# A Minibinder Against the Transcriptional Regulator YkoM

The starting design was an 83-residue minibinder that rested three helices and a loop against a helical surface of YkoM, an uncharacterized HTH-type transcriptional regulator from *Bacillus subtilis*. All structures and binding effects were computed, not measured.

Target sequence: MMRLSFNEEEVERAMNLYRVFARAFKSVSEHSIRDSKEHGFNPTEFAVLELLYTRGPQKLQQIGSRLLLVSGNVTYVIDKLERNGFLVREQDPKDKRSVYAHLTDKGNEYLDKIYPIHALRIARAFSGLSPDEQDQLIVLLKKAGIHSQHLLFR

Starting binder sequence: SEEERARELAIAYAQNEPLADQFMKNVIRRVRNGEKVTKYARKLTLIMAEYLEENAKSEEMREVALEVFRLFEEKGLYEILKQ

A model of the two together, with the target as the first chain:
Amino acid sequence: MMRLSFNEEEVERAMNLYRVFARAFKSVSEHSIRDSKEHGFNPTEFAVLELLYTRGPQKLQQIGSRLLLVSGNVTYVIDKLERNGFLVREQDPKDKRSVYAHLTDKGNEYLDKIYPIHALRIARAFSGLSPDEQDQLIVLLKKAGIHSQHLLFR
Amino acid sequence: SEEERARELAIAYAQNEPLADQFMKNVIRRVRNGEKVTKYARKLTLIMAEYLEENAKSEEMREVALEVFRLFEEKGLYEILKQ
Repeated sequence: MMRLSFNEEEVERAMNLYRVFARAFKSVSEHSIRDSKEHGFNPTEFAVLELLYTRGPQKLQQIGSRLLLVSGNVTYVIDKLERNGFLVREQDPKDKRSVYAHLTDKGNEYLDKIYPIHALRIARAFSGLSPDEQDQLIVLLKKAGIHSQHLLFR
Repeated sequence: SEEERARELAIAYAQNEPLADQFMKNVIRRVRNGEKVTKYARKLTLIMAEYLEENAKSEEMREVALEVFRLFEEKGLYEILKQ
């Protein structure tokens, strides 16, 4: 027996939204991929480094939740970046079960050079939207992404 | 040259005050926490602050620029301005 929780119009709208989102993400990601590829990182690796650079040290769970990554993917990326000397993991002295990742001097040096131009390129990639439109899009994408990730944990 | 490119980038940032605010506050936080900030990032920050001291659109941005000058003097990071 087939479970259908959505009518045809709802499914069609969702598929159209998905296709538009996927194409937009691919186009914008080319700006990030060019920066990260030029400097030896795939998009997920660069996103982790950027998060640590802009927000400072993060728990591994925070990296996963902020970047909407599954835990195995987080561990794999963190392992690779640590092996290459861009970050280290440290145990929280106040909570021995908490592990923080933070950039090394090598990681900070690399991003000090790369991040400024990357940020301008991303800003330029979104400049077809007004600031208000960008703010609205941020709200909607967060809402959709958080809900989608919650469904993965059910 | 790399010097000319860095100056152009810093001024482009300073003309976009939300971007400058984010970058300068990141550098301020790292300096206050004793974290390493490269000569390049310090140079960009000082050029932004110099531009914003004179040209900031908001009083808040001018105050951030002045905080950079104060903090960099306190921590002995002013060498970049002596080019």

The binder's Leu9, Tyr13, Phe23 and Leu44 gathered around target Pro116. Nearby, its Arg30, Thr38 and Ala41 met target Asp112, and its Tyr40 lay against target Lys113. Below, residues belong to the binder unless assigned to the target.

## Helices 2 and 3

The first candidate changed asparagine 26 to tryptophan and leucine 44 to proline, and was predicted to bind more loosely than the start. Asn26 had hydrogen-bonded to the backbone of target Tyr53, and Leu44 had touched target Pro116. The variant could not be placed reliably. Proline may have disrupted helix 3, but the bulky tryptophan could also have contributed.

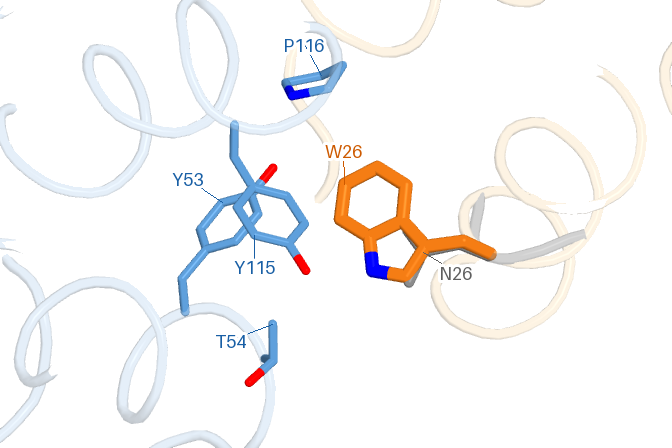
Asparagine 26 (gray) to tryptophan (orange), with the old binder laid onto the new pose and target Tyr53, Thr54, Tyr115 and Pro116 in blue. The close-ups each come from a single predicted structure, whose polar contacts are dashed; a bond that most other predictions lack is treated as absent in the text.

With phenylalanine 23 changed to glutamate, estimated affinity was lower than that of the start. The ring had rested on target Pro116, and no dependable pose emerged without it. Burying a carboxylate against a nonpolar surface is costly, which probably explains the loss.

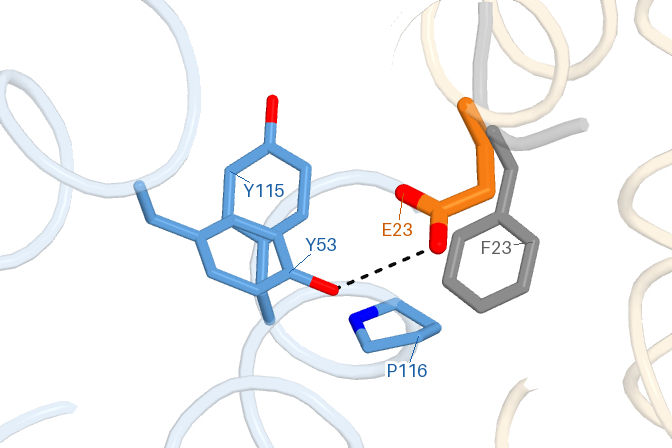
Phenylalanine 23 to glutamate, with target Tyr53, Tyr115 and Pro116.

Changing tyrosine 40 to aspartate and threonine 45 to methionine gave computed binding inferior to the start. Tyr40 had lain against target Lys113, whereas Thr45 had no steady partner. The new arrangement was uncertain, but aspartate's complementary charge may have been a poor exchange for a broad ring.

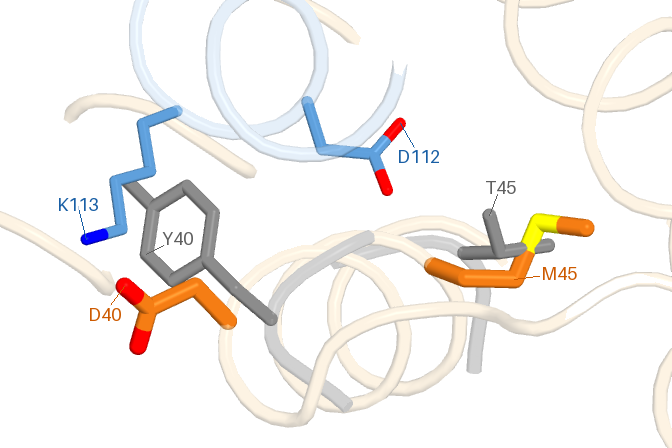
Tyrosine 40 to aspartate and threonine 45 to methionine, with target Asp112 and Lys113.

## The loop and the start of helix 3

In the candidate changing threonine 38 to aspartate and alanine 41 to lysine, the modelled association was weaker than at the start. Thr38 had touched target Glu109 and hydrogen-bonded to target Asp112, against which Ala41 also sat. No trustworthy pose resulted. Repulsion between acids and crowding by the lysine are both plausible causes.

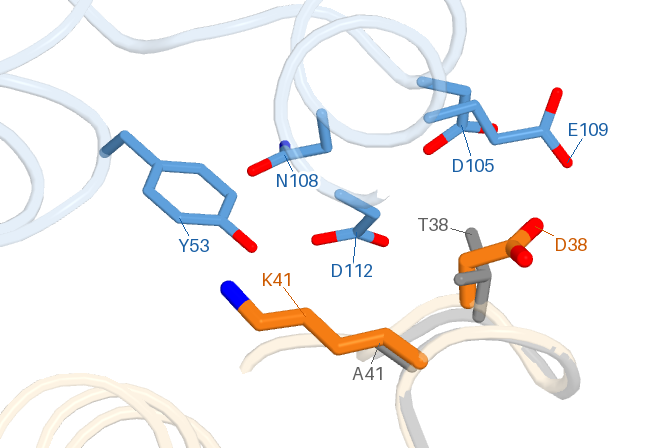
Threonine 38 to aspartate and alanine 41 to lysine, with the old binder laid onto the new pose, near target Glu109 and Asp112.

With threonine 38 to alanine as the only edit, binding was expected to match the start, which remained the best design so far. Alanine lacks the hydroxyl that had engaged target Asp112, so that bond appeared dispensable, although the variant's placement was uncertain.

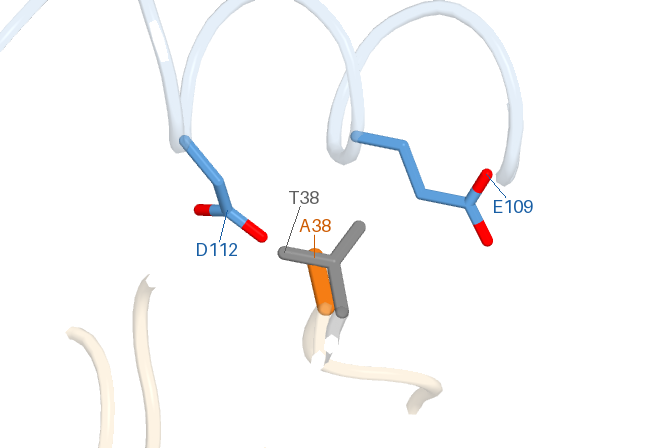
Threonine 38 to alanine, with target Glu109 and Asp112.

## The helices around target Asp112 and Pro116

Changing phenylalanine 23 to tyrosine was predicted to leave the design slightly better able to bind. The ring stayed on target Pro116 and gained a hydrogen bond to the backbone of target Asp112, while Asn26 lost its bond to target Tyr53. That exchange may explain why the added hydroxyl helped only a little. This became the best design so far.

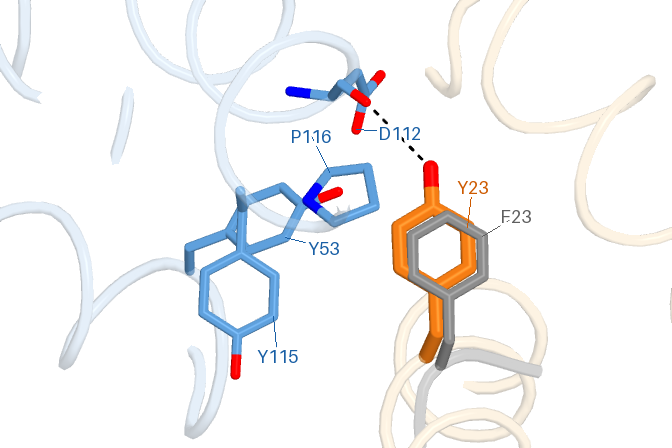
Phenylalanine 23 to tyrosine, with target Asp112 and Pro116.

Adding alanine 12 to glutamate and asparagine 26 to arginine gave predicted binding about level with the best design so far. Both original residues had only grazed the target. Glu12 now met target Leu120 and formed a salt bridge with target Arg124. Arg26 hydrogen-bonded to target Tyr53 and Asn108 and paired with target Asp112. However, Tyr13 and Thr38 lost hydrogen bonding, and Leu19 left target Leu120. Gains and losses apparently cancelled, and neither edit was kept.

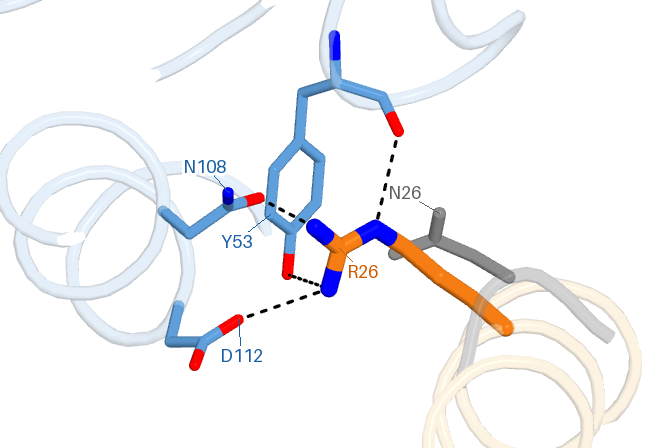
Asparagine 26 to arginine, with target Tyr53, Asn108 and Asp112.

The next candidate changed tyrosine 13 to valine and leucine 44 to methionine, and its estimated affinity exceeded that of the best design so far. Both new residues merely brushed target Pro116, Tyr13's bond to that backbone disappeared, and Thr38 released target Asp112. Meanwhile, Leu19 gained contact with target Tyr115, and Tyr23 settled against target Asp112. Helix 2 may have seated better, although neither edit can be credited alone. Both were carried forward.

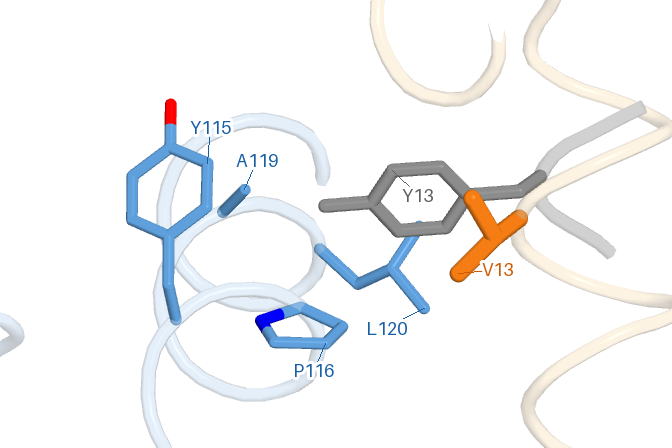
Tyrosine 13 to valine, with target Pro116 and Leu120.

Set against this design, lysine 25 to arginine was indistinguishable in computed binding. Neither side chain contacted the target steadily, and the positive charge was preserved. The edit was dropped.

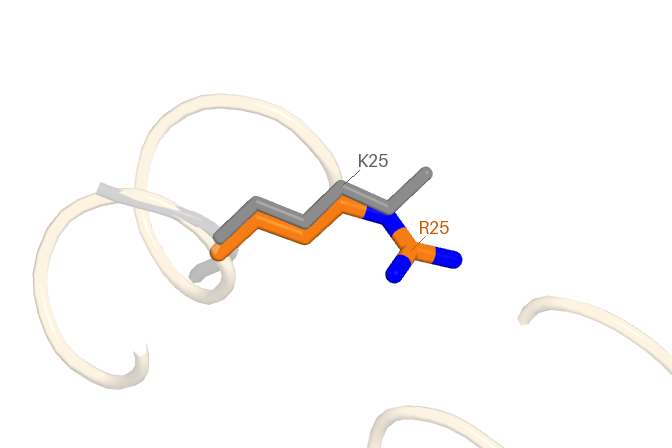
Lysine 25 to arginine, with no target residue close enough to draw.

With leucine 9 changed to isoleucine and tyrosine 23 to phenylalanine, the modelled association was weaker than in the best design so far. Ile9 kept target Ile117 but lost target Pro116, while Phe23 kept its packing but could not hydrogen-bond to target Asp112. Either loss could have mattered, and closer contact by Val13 and Met44 apparently did not compensate.

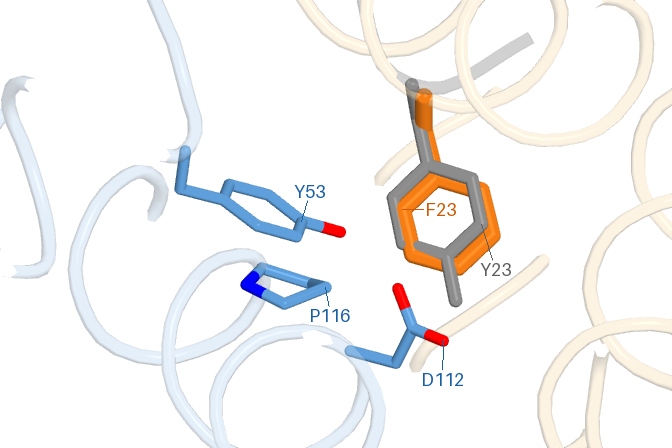
Tyrosine 23 to phenylalanine, with target Tyr53, Asp112 and Pro116.

Changing glutamine 22 to leucine and tyrosine 23 to leucine was expected to give a binder slightly inferior to the best design so far. Leu22 still touched target Thr54, but hydrogen bonds to target Tyr115 and Asp112 were gone. Leu23 lay against target Tyr53, Tyr115 and Pro116, so nonpolar packing may have cushioned the loss.

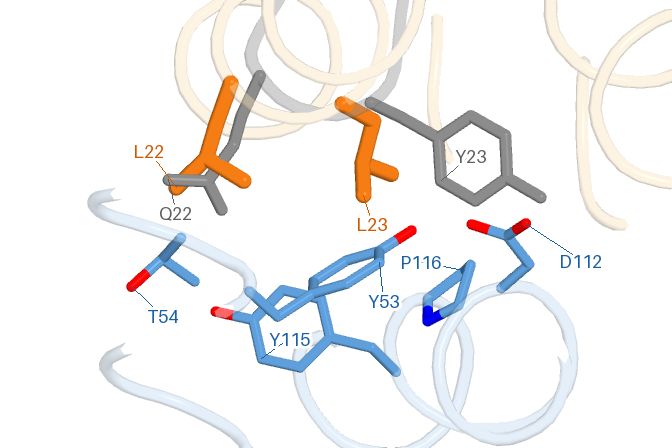
Glutamine 22 and tyrosine 23 each to leucine, with target Thr54, Asp112, Tyr115 and Pro116.

## The edge at target Glu109 and Lys113

Threonine 38 to tyrosine was predicted to leave binding about level with the best design so far. Both residues touched target Glu109, and the larger ring found no additional partner. Threonine was retained.

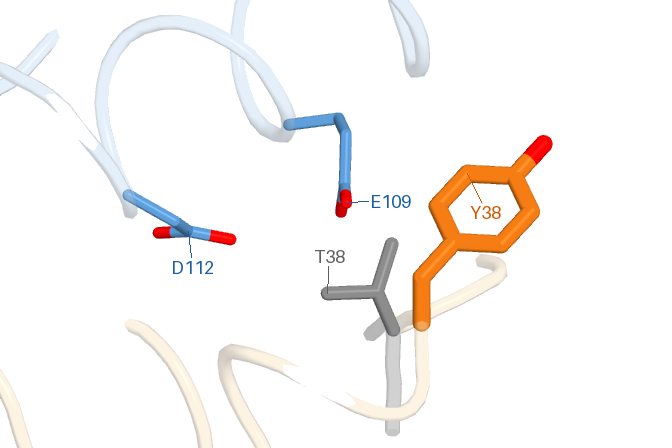
Threonine 38 to tyrosine, with target Glu109 and Asp112.

A candidate changing tyrosine 40 to leucine and tyrosine 78 to leucine was predicted to bind more loosely than the best design so far. Leu40 still met target Lys113, and position 78, on helix 5, had no steady target contact before or after. Thr38 regained a hydrogen bond to target Asp112, but Leu19 lost its packing against target Tyr115, as did Tyr23 against target Asp112. Either edit may have unsettled helix 2 indirectly.

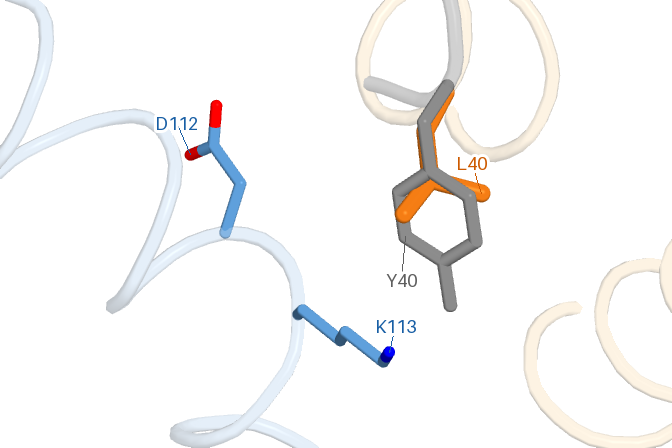
Tyrosine 40 to leucine, with target Asp112 and Lys113.

With threonine 38 changed to serine, estimated affinity was higher than that of the best design so far. Serine, a methyl group smaller, preserved contact with target Glu109, while Gln22 lost its packing against target Thr54. These contacts do not explain the gain. The edit was kept.

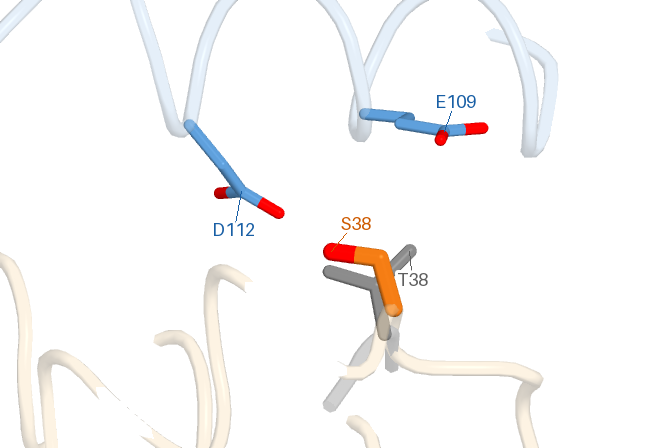
Threonine 38 to serine, with target Glu109 and Asp112.

## The whole interface

The best design overall carried Val13, Tyr23, Ser38 and Met44. It was predicted to bind far better than the start, with moderate confidence in the modelled interface.

Final binder sequence: SEEERARELAIAVAQNEPLADQYMKNVIRRVRNGEKVSKYARKMTLIMAEYLEENAKSEEMREVALEVFRLFEEKGLYEILKQ

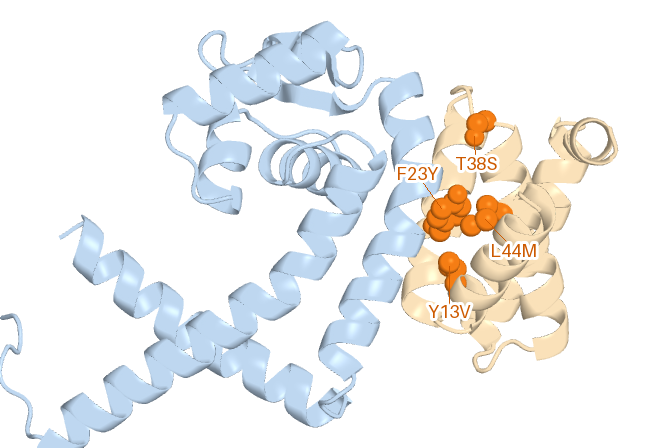
The final complex, with the target pale blue, the binder pale orange and side chains differing from the start as orange spheres.

The predictions favored nonpolar cover for target Pro116 and its neighbors, supplied by Leu9, Leu19 and the ring of Tyr23. Tyrosine did best among the residues tried at position 23, probably because it also bonded to the target backbone. Around this center, positively charged Arg30 paired with target Asp112, small Ala41 fitted beside that acid, and aromatic Tyr40 covered target Lys113. Serine was preferred at position 38, and Val13 and Met44 were favored as a pair.

The predictions disfavored glutamate at position 23. Paired edits also cast suspicion, less directly, on proline in helix 3, acids at positions 38 and 40, and removal of the Tyr40 ring. Extra salt bridges brought no predicted advantage when existing contacts were lost alongside them.